The target is a CSD domain-containing protein.

Target sequence: MATGVVKWWNSEKGYGFIQVDDGSPDIFVHFSGLQTGQNGLEENQKVEFVVSQGTRGAQAVEVRALD

Starting nanobody, numbered sequentially along its chain: EVQLVESGGGLVQPGGSLRLSCAASGRISDIGLTAWYRQAPGKGRELVAGIFRNGSTYYADSVKGRFTISRDNAKNTLYLQMNSLRPEDTAVYYCAASSDRRITDGTIHYEIFDYWGQGTLVTVSS

Here is the predicted structure of the unmutated complex.
């Protein structure tokens, strides 16, 4: 489980990037990787997520906003 | 809108070299991310190399040290220099580009790319 801050979100295309708290490279997040009920992300939103290493590339999955 | 056309593929012996070109109809310097993918027979497309607008590069571990991605903004062309080619490099190579200018670096995922070329075949055979 990793944490970060949403760097930007493109609502038209349904993806964005998260700046990872541990200094790892920014990670791609697609709308399909958001937890149920999360309708999108906002710039500067704090999130937690799991890194998925798929054949199509690394992405954040199970993404949810933190309080 | 961006159109991408690959060229430079062909038959080459193991250990040989090829240079692939990707001519773009739009200004490639304004594109946040351009990349080369390849697809071997019976497999999905895999990322080979990427170059971000800021000049940062990414290489798949399988090609690191052998392949070099570059671009020539004056010629509006993306290149892939492939050295020390191996039979497992045999594939159709695709040029891809994203239109989102906010991409500066980070992880590269297949769904980022809006534009794809038709592909150029590279065959490495003894």
């Amino acid at each position: 489980m990793a944490t970060g801050v949403v760097k930007w979100w493109n609502s038209e295309k349904g993806y964005g990037f998260i700046q990872v708290d541990d200094g790892s490279p920014d990670i791609f997040v697609h709308f399909s990787g958001l937890q149920t009920g999360q309708n999108g992300l906002e710039e500067n939103q704090k999130v937690e997520f799991v890194v998925s290493q798929g054949t199509r590339g690394a992405q954040a999955v199970e993404v949810r906003a933190l309080d | 809108e961006v159109q991408l056309v690959e060229s430079g593929g062909g038959l080459v012996q193991p250990g040989g070299s090829l240079r692939l070109s990707c001519a773009a109809s739009g200004r490639i310097s304004d594109i946040g991310l351009t990349a080369w993918y390849r697809q071997a027979p019976g497999k999905g497309r895999e990322l080979v190399a990427g170059i971000f607008r800021n000049g940062s590069t990414y290489y798949a571990d399988s090609v690191k040290g052998r392949f070099t991605i570059s671009r020539d903004n004056a010629k509006n062309t993306l290149y892939l220099q492939m050295n020390s080619l191996r039979p497992e490099d045999t594939a159709v190579y695709y040029c891809a580009a994203s239109s989102d200018r906010r991409i500066t670096d980070g992880t590269i995922h297949y769904e980022i790319f809006d534009y794809w070329g038709q592909g150029t075949l590279v065959t490495v055979s003894s």

None of these binders was made or assayed, so all structures and binding effects are predictions.

The first step changed I to L at position 112, in the binder's CDR3, and scored far above the starting design. Isoleucine had rested against the target's F17 and F28; leucine kept both and also reached Y15. Moving the branch point one carbon outward probably fitted this aromatic cluster better. The L112 variant became the incumbent, the design on which further substitutions were made.

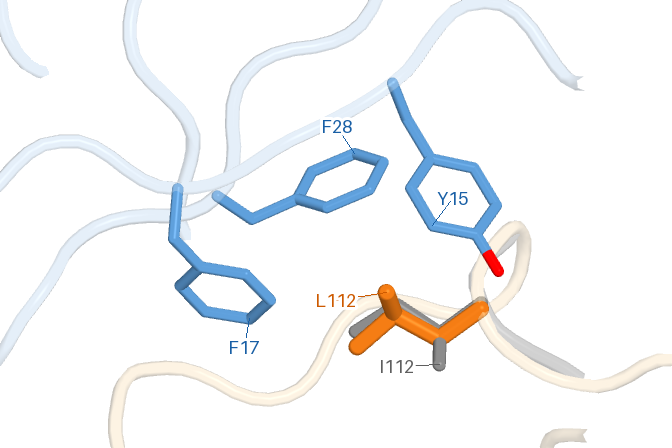
I to L at position 112 beside target Y15, F17 and F28, with the old side chain gray, the new one orange and target residues blue. In every panel, a dashed line is a polar contact in that particular model; some don't hold up in repeat predictions, and the text doesn't count them.

Changing H to D at position 109 was predicted to be very harmful. Histidine had lain against the target's F28, R56, G57 and Q59, whereas aspartate kept only the F28 contact and a hydrogen bond to Q59. Nearby, the binder's Y110 lost its backbone bond to target R56, and E111 lost both its salt bridge to R56 and its contact with F28. The ring seemed to help position this whole stretch, and H109 stayed.

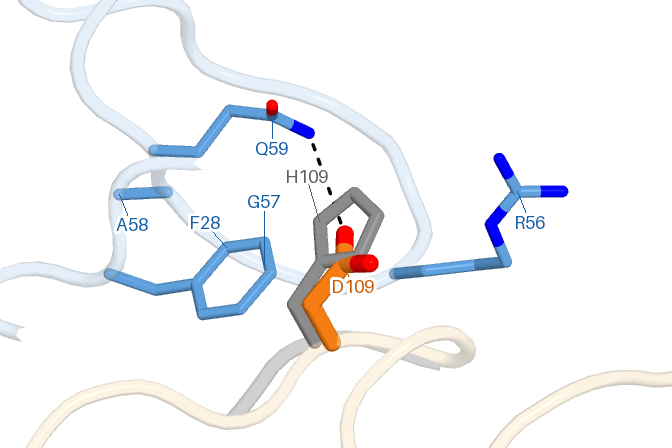
H to D at position 109, with target F28, R56, G57, A58 and Q59.

The next step paired Y to Q at position 110 with L to M at position 112, and scored far below the incumbent. Glutamine preserved tyrosine's backbone bond and packing with target R56. Methionine touched the target's F17 and F28 but not Y15, which instead formed a hydrogen bond with binder S98. Losing leucine's fit was a plausible cause, although the two effects could not be separated. Neither substitution was kept.

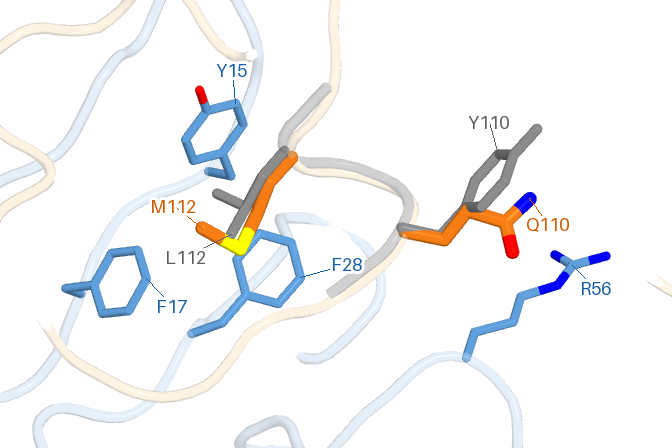
Y to Q at position 110 and L to M at position 112, with target Y15, F17, F28 and R56.

Together, S to K at position 99 and T to Y at position 107 were predicted to do considerable harm. Lysine gave up serine's hydrogen bond to target K13 and found no stable partner. Tyrosine added a contact with target P25 but lacked threonine's hydrogen bonds to the backbone of F28 and A58, and binder E111 lost touch with target H30. Either a positive charge near K13 or a bulky ring in threonine's place could have been costly, and the pair was dropped.

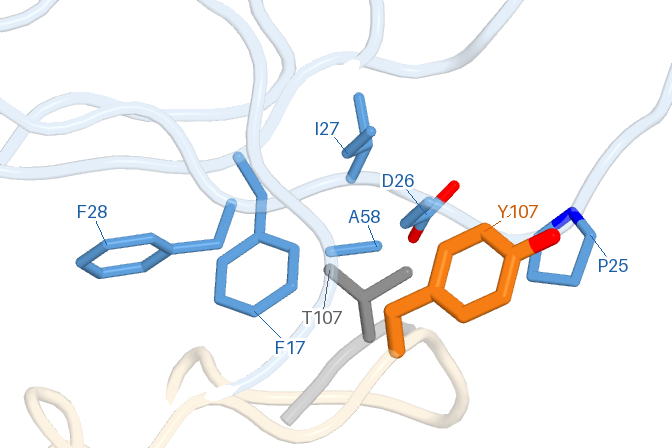
T to Y at position 107, with target P25, D26, I27, F28 and A58.

A variant with D to E at position 100 and G to F at position 106 scored below the incumbent. Glutamate, like aspartate, leaned on target W8 and hydrogen-bonded to N10. Phenylalanine pressed against the target's K7, F17 and D26, where glycine had hardly made contact. However, binder I103 left target W8, and binder T107 lost its I27 contact and A58 hydrogen bond while gaining a bond to the backbone of D26. The added bulk may have displaced its neighbours, and both substitutions were set aside.

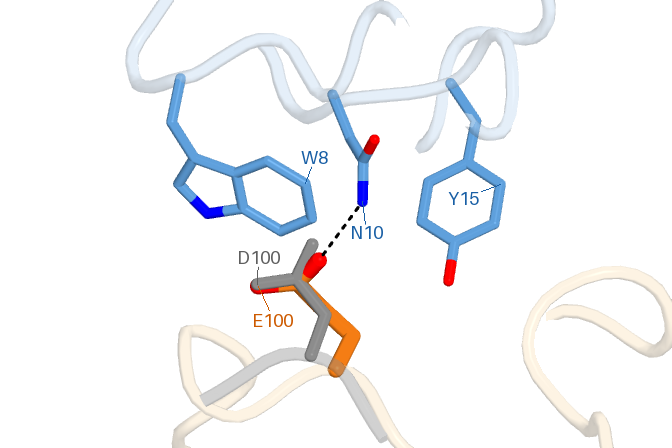
D to E at position 100, with target W8, N10 and Y15.

Combining Y to N at position 58 with D to Q at position 105 was predicted to be helpful. Binder position 58, in CDR2, had no lasting contact with the target in either form. At 105, aspartate had placed a negative charge near the target's D26, while neutral glutamine packed against that residue and hydrogen-bonded to its side chain and backbone. Trading repulsion for hydrogen bonds was the likely benefit, though it was not tested alone. Both substitutions entered the incumbent.

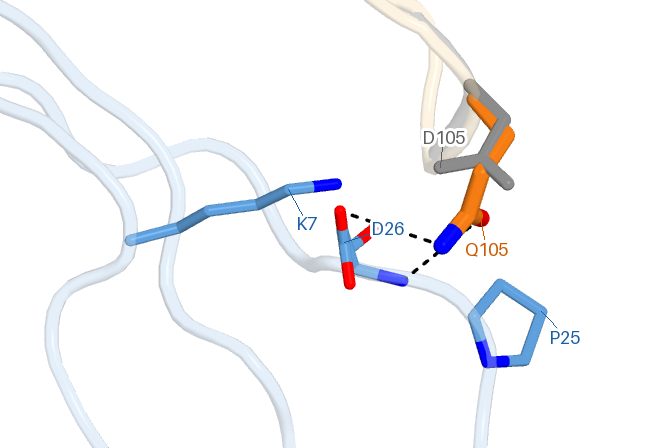
D to Q at position 105, with target K7, P25 and D26.

Going from T to S at position 104 was predicted to be harmless, with no real gain. Both side chains hydrogen-bonded to target K7, which suggested that the hydroxyl did the work and threonine's methyl group was dispensable. The incumbent kept T104.

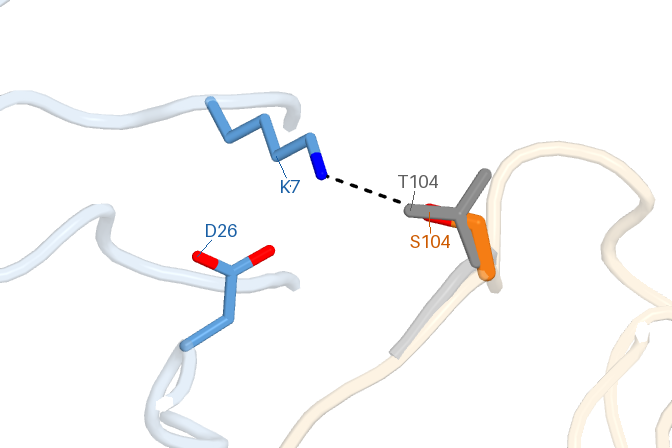
T to S at position 104, with target K7 and D26.

The substitution of I to L at position 103 scored below the incumbent and was not retained. Both isomers lay against the target's W8 and F17, so the contacts did not explain the drop. Isoleucine's shape may simply have suited these rings better: the same exchange that had helped at 112 did not transfer to this site.

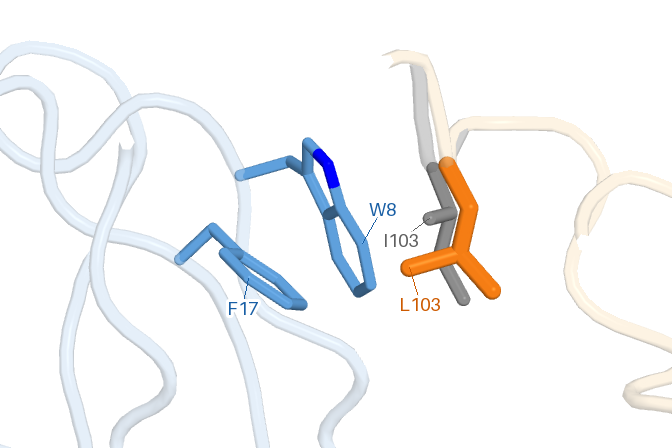
I to L at position 103, with target W8 and F17.

Next came H to Y at position 109 with D to W at position 114, a pair predicted to be strongly harmful. Tyrosine gained the target's F17 and A58 but let go of R56 and Q59. Tryptophan replaced a salt bridge to target K13 with packing on that lysine and a hydrogen bond to Y15. Elsewhere, binder D100 gained a bond to Y15, but S99, R102 and T104 lost theirs to the target's K13, W8 and K7, respectively. The larger rings apparently unsettled much of the loop, and neither was adopted.

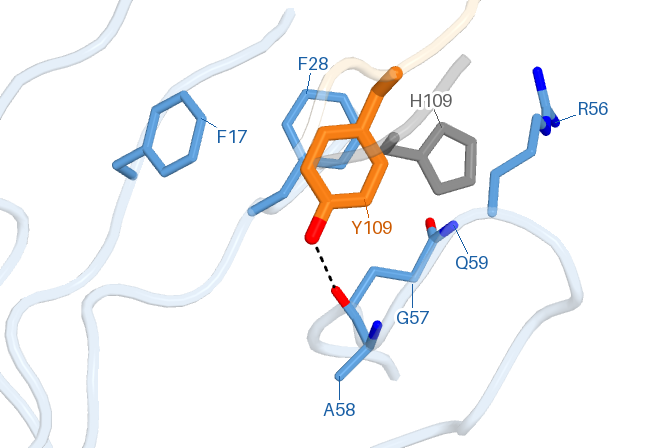
H to Y at position 109, with target F17, F28, R56, G57, A58 and Q59.

With T to S at position 107 and I to F at position 108, the design scored far below the incumbent. Serine preserved threonine's hydrogen bonds but, lacking the methyl group, no longer touched target I27. Phenylalanine made a backbone bond with target A58, which isoleucine had only skimmed. The missing methyl, the new ring or both might have been responsible, and the incumbent stood.

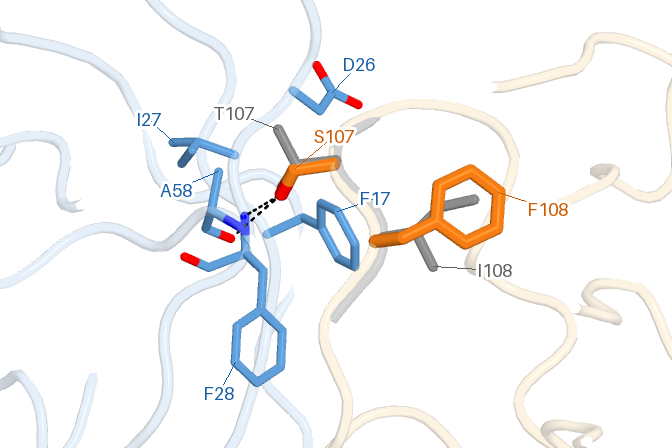
T to S at position 107 and I to F at position 108, with target F17, D26, I27, F28 and A58.

On its own, G to S at position 106 was predicted to be highly harmful. Serine made contact with the target's F17 and D26, but the adjacent binder residue Q105 lost its packing and hydrogen bonds with D26. As in the variant carrying phenylalanine here, a side chain at 106 came with losses nearby. Glycine, which stayed, probably allowed a close approach or a backbone turn that the others could not.

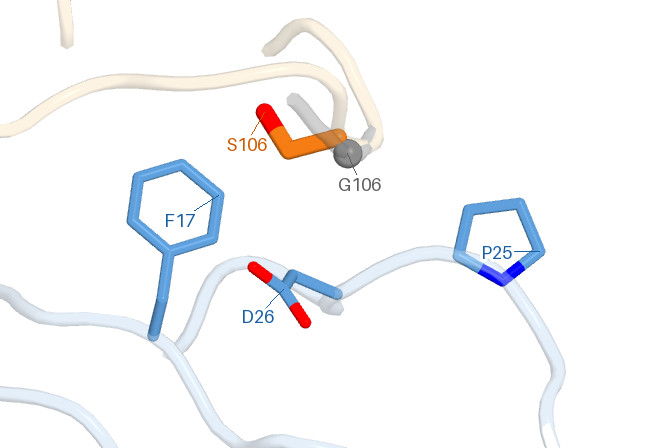
G to S at position 106, with target F17, P25 and D26.

Another step changed T to V at position 107 and landed far below the incumbent. Valine has nearly threonine's shape, and it kept the backbone pairing with target D26 and the contact with I27. Without a hydroxyl, it lost the hydrogen bonds to the backbone of F28 and A58, and it also stopped packing against A58. This pointed to the hydroxyl as an important anchor, and T107 remained.

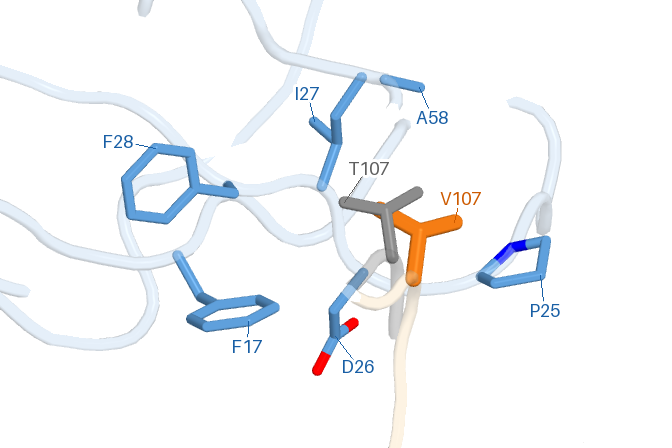
T to V at position 107, with target D26, I27, F28 and A58.

Substituting Q to S at position 105 was harmful in the prediction. Serine only grazed the target's K7, F17 and D26, and seemed too short to reproduce glutamine's hydrogen bonds with D26. Since both residues are neutral, glutamine evidently offered more than relief from charge repulsion. It was kept.

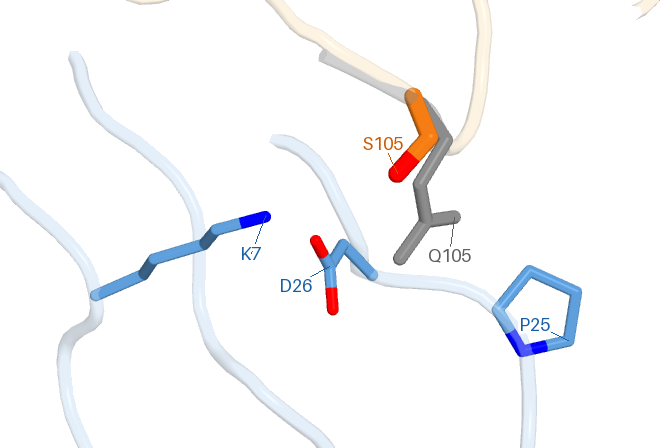
Q to S at position 105, with target K7, P25 and D26.

The variant with I to L at position 108 scored below the incumbent. Either side chain made only glancing contact with the target's R56, G57 and A58, leaving no visible reason for the difference. An effect on the loop's own shape was possible. Isoleucine stayed in place.

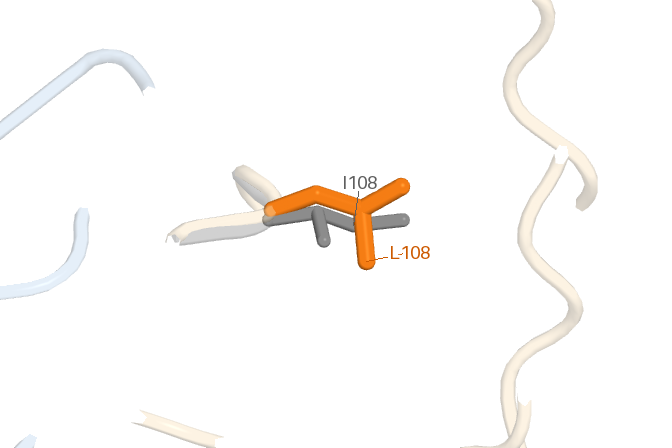
I to L at position 108, with no target residue near enough to draw.

A change of S to G at position 99 was predicted to be helpful. Serine had hydrogen-bonded to target K13, whereas glycine scarcely reached it, so the contacts did not account for the gain. Glycine may have let the loop settle with less strain, repaying the lost bond in a way that the earlier lysine could not. G99 was carried into the new incumbent.

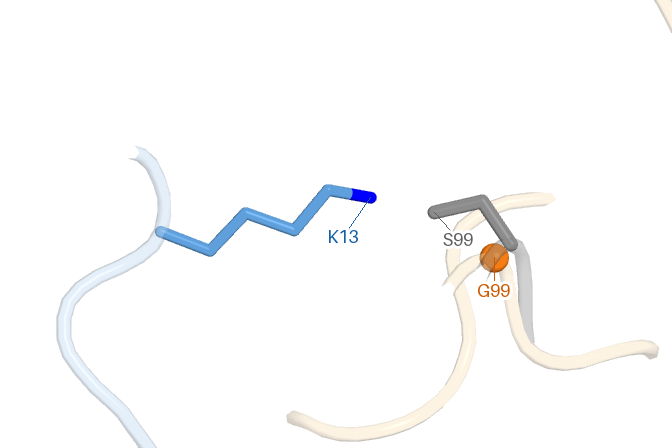
S to G at position 99, with target K13.

Joining D to R at position 100 with I to L at position 103 put the design far below the incumbent. Arginine lay against target Y15, abandoning aspartate's contact with W8 and hydrogen bond to N10. Leucine still touched the target's W8 and F17. Binder R102 gained a salt bridge to target E43, while binder H109 lost its bond to Q59. Leucine alone had been less harmful in an earlier incumbent, so arginine probably added to the damage. Both were discarded.

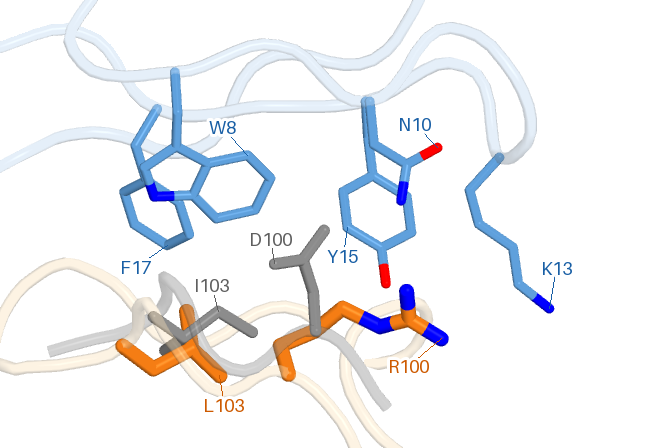
D to R at position 100 and I to L at position 103, with target W8, N10, K13, Y15 and F17.

For I to F at position 103, the predicted effect was very harmful. Phenylalanine met the same target residues as isoleucine, W8 and F17, so the contacts again offered no explanation. Taken with the leucine result, this suggested a site sensitive to size and branching, where being hydrophobic was not enough. I103 was retained.

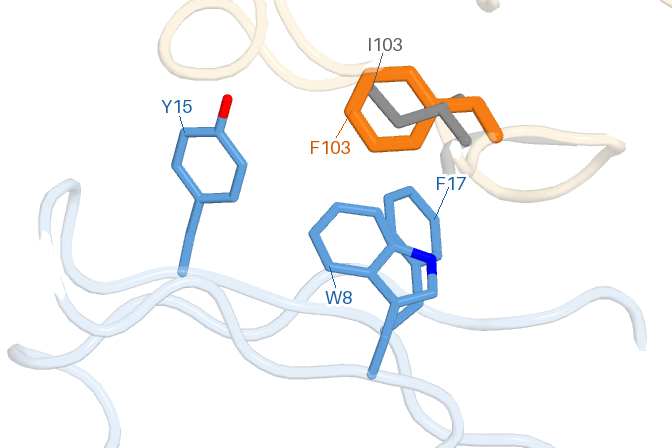
I to F at position 103, with target W8, Y15 and F17.

In CDR2, N to S at position 54 scored about level with the incumbent. Neither residue held a steady contact with the target, which was consistent with a harmless change. It was not carried forward.

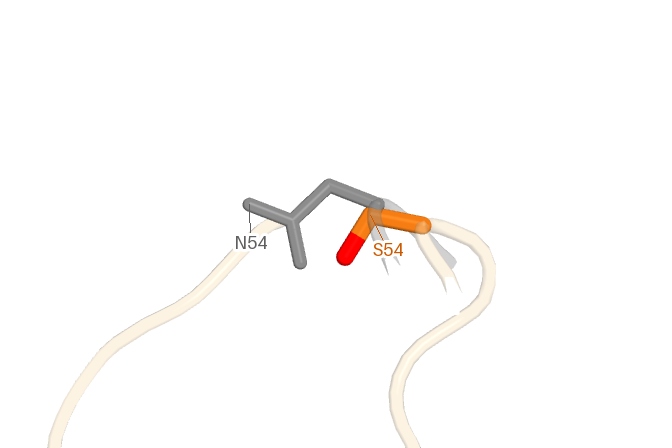
N to S at position 54, with no target residue near enough to draw.

The best design overall carried Y to N at position 58, S to G at position 99, D to Q at position 105 and I to L at position 112. It scored far above the start, and its interface was predicted with confidence.

Final sequence: EVQLVESGGGLVQPGGSLRLSCAASGRISDIGLTAWYRQAPGKGRELVAGIFRNGSTNYADSVKGRFTISRDNAKNTLYLQMNSLRPEDTAVYYCAASGDRRITQGTIHYELFDYWGQGTLVTVSS

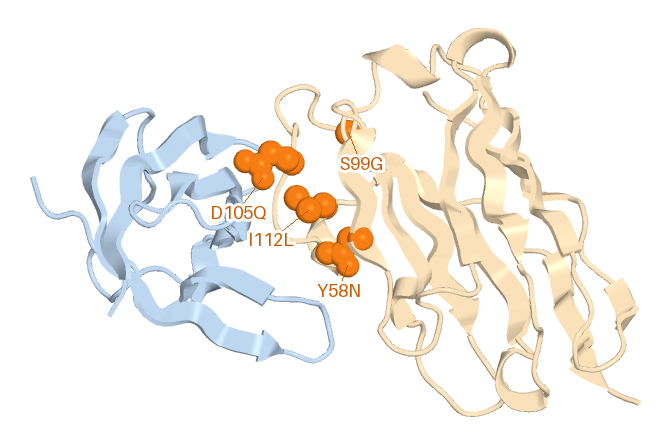
The final complex, with the target pale blue, the binder pale orange and side chains that differ from the start as orange spheres.

Against this target, the predictions favored an interface carried by CDR3, with closely fitted side chains on the exposed aromatic rings. That meant isoleucine at binder position 103 against the target's W8 and F17, leucine at 112 against Y15, F17 and F28, and histidine at 109 against F28 and the stretch from R56 to Q59. Threonine was favored at 107, offering a hydroxyl to the target's backbone and a methyl to I27. Position 105 did best with glutamine, neutral and long enough to bond with target D26, while either threonine or serine at 104 served target K7.

The best model also kept binder D100 and R102 on target W8, with D100 bonded to N10. Binder Y110 and E111 held target R56, and binder D114 formed a salt bridge with target K13, although none of these binder positions was varied alone. Glycine was preferred at 99 and 106, and isoleucine at 108, despite making little contact.

The predictions argued against a negative charge at 109 and probably at 105, a side chain at 106, and removal of the hydroxyl at 107. Every variant that brought a larger aromatic residue into CDR3 scored below its incumbent, though most carried a second substitution. New contacts were favored when they left the loop's existing ones intact.